# Shaping a minibinder against a bacterial DUF4279 protein

A single tryptophan sits among the β-strands of this site on a bacterial DUF4279 domain-containing protein. Here a 74-residue minibinder is altered against that target, and each mutant is compared with the reference, the best design up to that point. All structures and effects on binding are computational predictions, not measurements.

Target sequence: MVLTLFQGTQSEESRLVDGGAVSGEVAVDMAVRAWLVVTSRDLSAGAIAARLSLSPDNIDSAGEPIKPGGGSRIESVWKRELSPLDSRHFGTEGLSAAIEALGIELAGEFRSLRDSGATCLLDIVQEVVGEFDSASTGFRLDASAVRWLDAGGFSVSIDQYFYE

Starting binder: GWQQITLDLSPDRIVRVTGIDARGRETVVNIPLTLAEFRELRRLMTATMRTGKARALRNSPLFKRFIRELDANQ

A model of the two together, with the target as the first chain:
């Protein structure tokens, strides 16, 4: 694992005096990020966004060729991150709540896109730092979150990365 | 000071710390880590790479130790 730091590339908080690790105990840390993803061969990313009341963080439109006959449509992508930037407990305490907060009307909007041939995906990336085989290596989707995903026509993809 | 610092963390719990000063001079130290130190450094490096925010890493006792080791070997 290689990381390069340059002068002036970090956020500066000049004093973290009270943040000094008193115990020096190594904490097992788990990072869970999650996105709602809609893909379509037939709809543009703009058309997908227009049918959803939730704003995307990222859209990749199928490349419209500038030159006639040279290009083909690639699948459009609409993407919205559910995870906060700095939540360390998102996987166990926040993911289900974030899904539930989206509301059933929004699930219906995704379902309508799915019925039009789009693919709806909850994309989960989990990074686990440490060797500990503990409950901290998990994430949770409770019954209400699962019902929301089913109502929206979502599949779930999980990629896991374990670092020692 | 150091204009550029590279941390190369190996699975065998050795971190190679490379510093480049304002004149372009390179200093390299290899620092063995306890299991606890290795896990903490890996956590901080992973978080920095994911978020682009290096504050926690730069303020950590481990990073301050690495700076001391670079200074001592310049």
């Amino acid at each position: 694992m290689v990381l390069t730091l340059f002068q002036g590339t970090q956020s500066e908080e000049s004093r973290l005096v009270d943040g000094g690790a008193v115990s020096g105990e190594v904490a097992v840390d788990m990072a869970v990020r999650a996105w709602l993803v809609v893909t379509s061969r037939d709809l543009s990313a703009g058309a997908i966004a227009a049918r959803l009341s939730l704003s995307p963080d990222n859209i990749d439109s199928a490349g419209e060729p500038i030159k006639p006959g040279g290009g083909s449509r690639i699948e459009s992508v609409w993407k919205r991150e559910l995870s906060p930037l700095d939540s360390r407990h998102f996987g166990t305490e926040g993911l289900s709540a974030a899904i539930e907060a989206l509301g059933i009307e929004l699930a219906g909007e995704f379902r309508s896109l799915r019925d039009s041939g789009a693919t709806c995906l909850l994309d989960i990336v989990q990074e686990v730092v440490g060797e500990f085989d503990s409950a901290s290596t998990g994430f949770r989707l409770d019954a209400s979150a699962v019902r929301w995903l089913d109502a929206g026509g979502f599949s779930v993809s999980i990629d896991q990365y374990f670092y020692e | 000071g150091w204009q550029q610092i590279t941390l190369d963390l190996s699975p065998d719990r050795i971190v190679r710390v490379t510093g480049i000063d304002a004149r372009g001079r390179e200093t390299v130290v290899n620092i063995p880590l306890t299991l606890a130190e290795f896990r903490e450094l890996r956590r901080l490096m992973t978080a920095t790479m994911r978020t682009g925010k290096a504050r926690a890493l730069r303020n950590s006792p481990l990073f301050k130790r690495f700076i001391r080791e670079l200074d001592a070997n310049q």

## L9K and R42M

Taken together, L9K in the binder's first strand and R42M in its first helix may well weaken binding, according to the prediction. Neither the starting design nor the mutant settles convincingly on the target, so contacts cannot explain the difference. The start remains the reference.

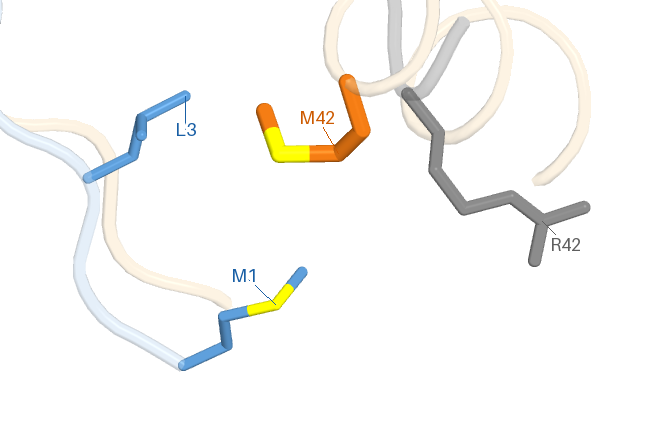
R42M near target Met1 and Leu3, with the old side chain gray, the new one orange and target residues blue. Dashes in these pictures mark polar contacts in a single prediction; the text follows the consensus of the predictions, so the two can differ.

## L35F

For L35F, in the first helix, the predicted verdict is an improved binder. A defined complex emerges: Phe35 rests against target Val37, Thr39, Leu121 and Asp123, and its backbone hydrogen-bonds to target Glu75. The broad ring probably covers this partly nonpolar patch better than leucine can. This mutant becomes the reference.

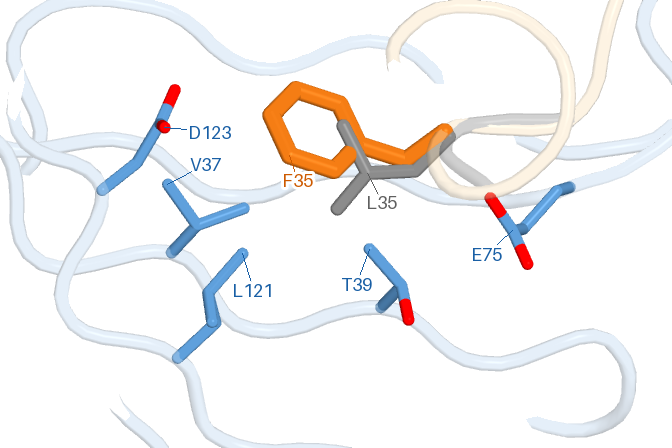
L35F with target Val37, Thr39, Glu75, Leu121 and Asp123.

## L7V, R13E and R50M

With L7V, R13E and R50M, the modelled interface is likely worse, and its placement becomes uncertain. In the reference, Leu7 pairs its backbone with target Leu3, Arg13 in the second strand forms a salt bridge with target Asp60, and Arg50 grazes target Gln160. A glutamate facing Asp60 could be repelled, but the three changes cannot be separated.

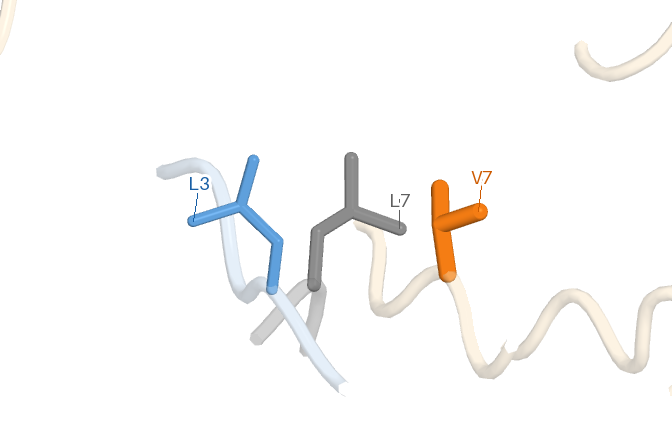
L7V beside target Leu3.

## L7K

Taken alone, L7K is expected to bind far less tightly than the reference. The mutant has no reliable docking position. Leu7's hydrogen bond to target Leu3 uses only backbone atoms, so that contact does not explain the loss. A charge may disturb the nonpolar packing that holds the binder's strand in place.

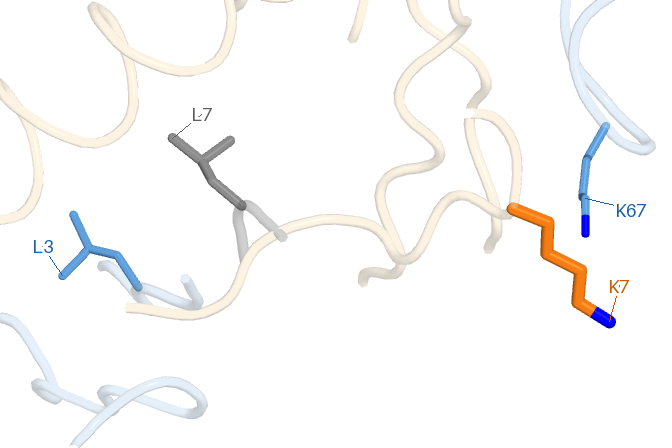
L7K near target Leu3 and Lys67, overlaid on the earlier complex.

## F35S

F35S gives an impaired binder in the prediction. Serine keeps none of the ring's contacts, and the binder shifts, losing the backbone hydrogen bond from its Asp12 to target Arg73 and the salt bridge from its Arg13 to target Asp60. Phe35 thus appears to anchor more than its own neighborhood.

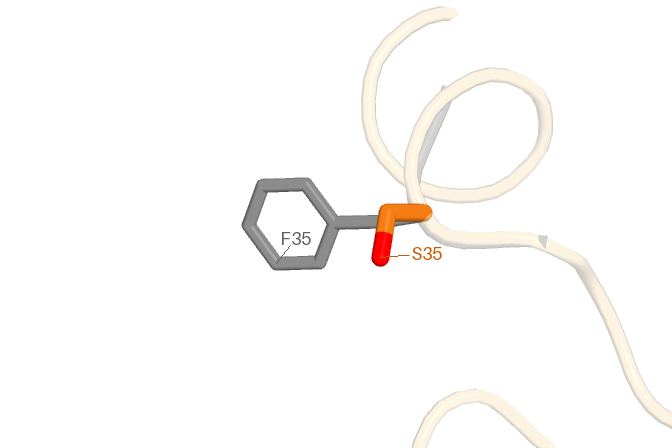
F35S, with no target residue near enough to draw.

## R42Y

The computed interface for R42Y is likely poorer than the reference's. Arg42 forms salt bridges with target Asp123 and Asp159, and both touches and hydrogen-bonds to target Tyr161. With tyrosine, no dependable arrangement is found, plausibly because a neutral ring cannot balance the two carboxylates.

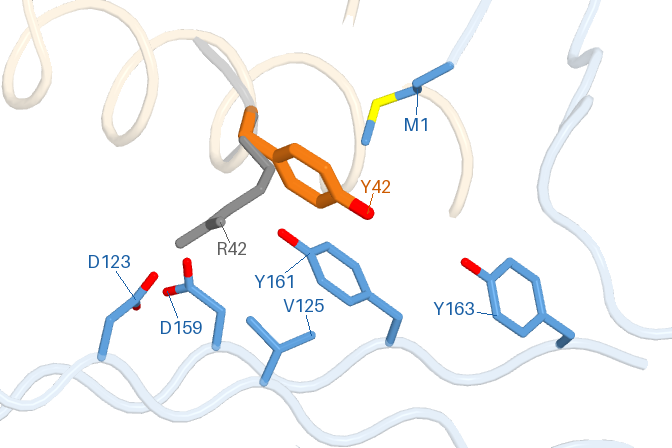
R42Y near target Asp123, Asp159 and Tyr161, overlaid on the earlier complex.

## L7R

On its own, L7R is predicted to weaken binding greatly. The pairing of Leu7 with target Leu3 gives way to an ill-defined complex. Arginine and lysine fare alike here, suggesting that this strand position tolerates long, positive side chains poorly.

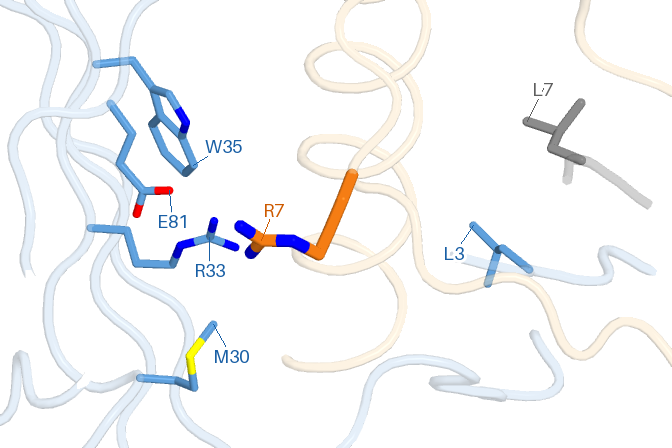
L7R near target Leu3, Arg33 and Trp35, overlaid on the earlier complex.

## R58F

R58F, in the second helix, is predicted to be a roughly equivalent binder. Arg58 lies against target Leu5 and hydrogen-bonds to the backbone of target Phe6, whereas phenylalanine keeps only the packing. The hydrogen bond may be dispensable, or the ring may compensate for it. The reference keeps arginine.

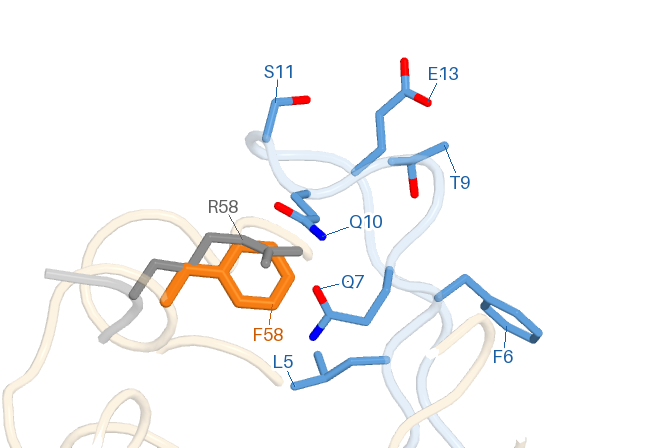
R58F with target Leu5, Phe6 and Gln7.

## R43S and T46L

Combining R43S and T46L in the first helix likely worsens the modelled interface. Arg43 has no lasting contact in the reference, while Thr46 sits against target Tyr161. The mutant cannot be placed with confidence. Leucine might crowd the tyrosine or serine might loosen the helix, but neither is tested alone.

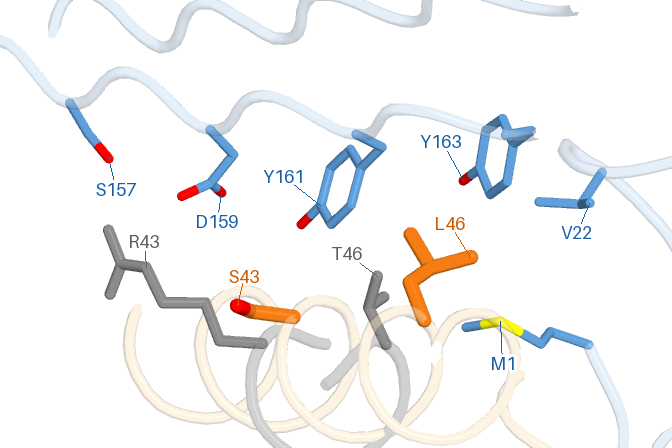
T46L and R43S near target Ser157, Asp159 and Tyr161.

## D8V, F35D and R43S

Together, D8V, F35D and R43S are expected to bind much more weakly, and no clear complex forms. Asp8 previously touches target Val2, and Arg43 has no stable partner. Replacing the Phe35 ring with a carboxylate near target Leu121 and Asp123 is a plausible cause, consistent with F35S, though the other changes may contribute.

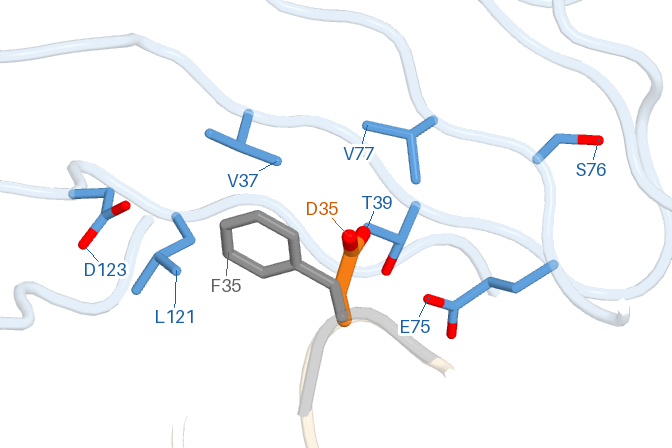
F35D near target Val37, Leu121 and Asp123, overlaid on the earlier complex.

## N30F and K53E

For N30F with K53E, the predicted verdict is a greatly improved binder. Asn30, in the third strand, only brushes the target loop around Ile66 to Gly70, while Phe30 packs against Pro68. Glu53, in a binder loop, grazes target Glu12, where lysine had no steady partner. Aromatic packing on proline is the more attractive explanation, although neither change is isolated. Both enter the reference.

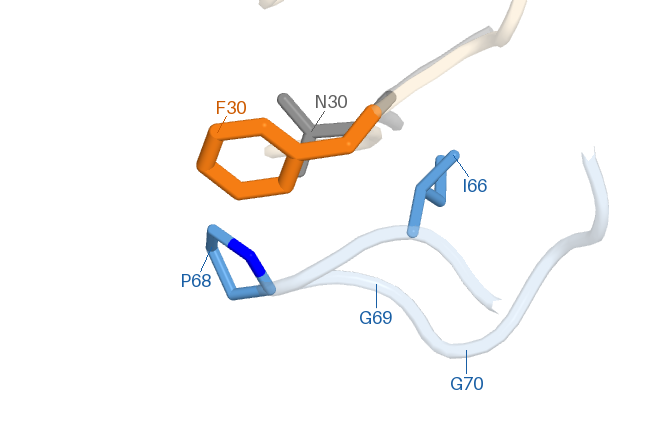
N30F with target Ile66, Pro68, Gly69 and Gly70.

## L9F, R13I and E37D

The computed interface for L9F, R13I and E37D is likely far worse, with no trustworthy placement. In the reference, Leu9 pairs its backbone with target Met1, Arg13 engages target Asp60 and Val77, and Glu37 skims target Ile74. Isoleucine cannot make a polar bond to Asp60, but its share of the loss is unknown.

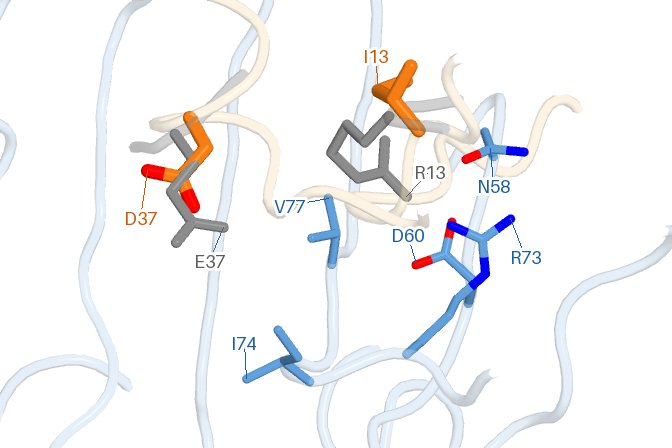
R13I and E37D near target Asp60, Ile74 and Val77, overlaid on the earlier complex.

## F30K and R42K

As a pair, F30K and R42K are predicted to bind far less tightly. Lys30 gives up target Pro68 and only grazes Gly69. Lys42 lies against target Met1 and Tyr161, leaving the salt bridges with Asp123 and Asp159 to binder Arg39. Elsewhere, binder Asp12, Arg13 and Pro32 lose contacts with target Arg73, Val77 and Ile66, respectively. Keeping a positive charge by the aspartates appears insufficient to offset these losses.

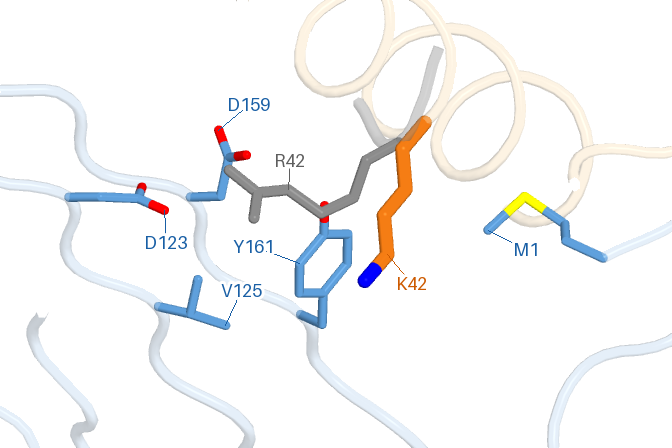
R42K with target Met1, Asp123, Asp159 and Tyr161.

## R13H, E53K and N59Q

R13H, E53K and N59Q yield an improved binder in the prediction. Arg13 bridges to target Asp60 but lies near the like charges of Arg73 and Lys79. His13 hydrogen-bonds to both Asp60 and Lys79 while still touching Val77, and binder Pro11 gains a backbone hydrogen bond to Lys79. A largely neutral histidine may suit this mixed-charge surface, though it is not tested alone. Neither the restored Lys53 nor position 59, before or after, has a steady contact. All three changes are carried forward.

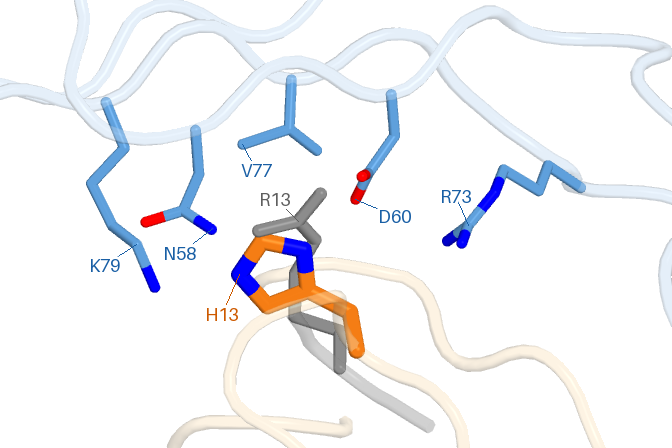
R13H with target Asp60, Arg73, Val77 and Lys79.

## Q3E, H13D and R58V

With Q3E, H13D and R58V, the modelled interface is likely worse. Glu3 keeps its backbone pairing with target Gln7 but loses the packing. Asp13 forms a salt bridge with target Lys79 yet gives up Asp60 and Val77, and binder Phe35 also leaves Val77. Val58 scarcely reaches target Leu5 and loses the bond to Phe6. These scattered losses seem to outweigh the new charge pair.

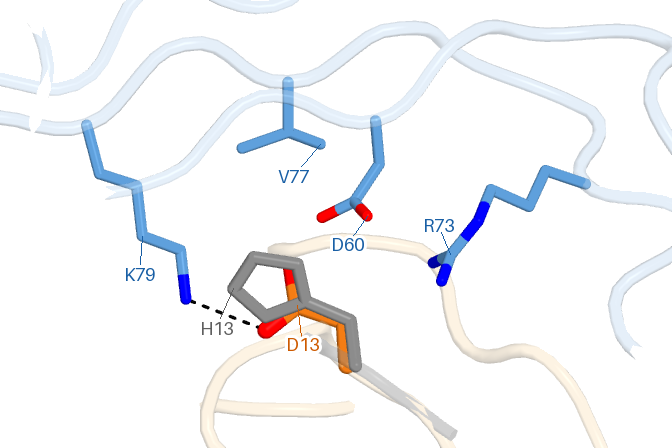
H13D with target Asp60, Arg73, Val77 and Lys79.

## P32T and R50M

Taken together, P32T and R50M are expected to weaken binding greatly. Thr32, in the third strand, keeps proline's contacts with target Ile66 and Ser72 and adds Arg73. Met50 still touches target Tyr163 but loses arginine's salt bridge with Glu127. Binder His13, Thr34 and Phe35 also lose contacts with target Asp60, Glu75 and Val77, respectively. The missing charge, the loss of proline's rigidity or both could be responsible.

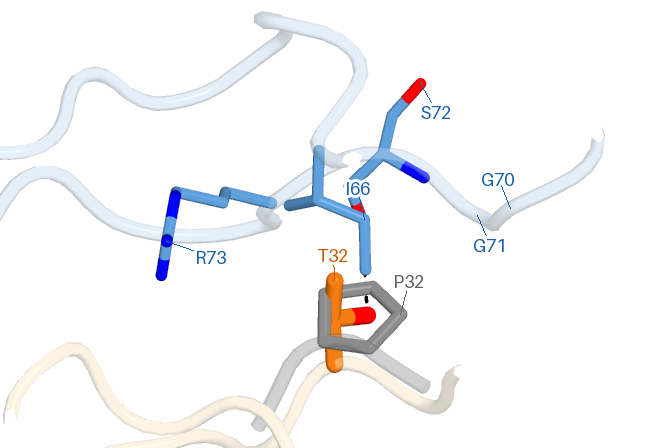
P32T with target Ile66, Ser72 and Arg73.

## What the target wants from a binder

The best design carries R13H, N30F, L35F and N59Q, and is predicted to bind far better than the start, with a confidently modelled interface.

Final binder: GWQQITLDLSPDHIVRVTGIDARGRETVVFIPLTFAEFRELRRLMTATMRTGKARALRQSPLFKRFIRELDANQ

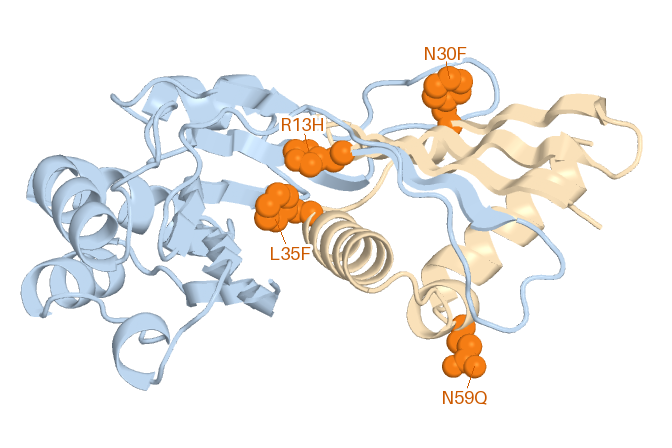
The final complex, with the target pale blue, the binder pale orange and side chains that differ from the start as orange spheres.

The predictions favor a binder strand whose positions 3, 5, 7 and 9 pair backbone to backbone with target Gln7, Leu5, Leu3 and Met1, keeping leucine at 7. They favor phenylalanine at 35 over target Val37, Thr39 and Leu121, and arginine at 42 against target Asp123 and Asp159.

Evidence from combined changes also supports histidine at 13 between target Asp60 and Lys79, an aromatic ring at 30 and proline at 32 against the target loop that starts at Ile66, and arginine at 50 opposite target Glu127. Position 58 accepts either arginine or phenylalanine against target Leu5.

The predictions disfavor lysine or arginine at binder position 7, a small polar side chain at 35 and tyrosine at 42. With less certainty, they also argue against an acidic residue at 13.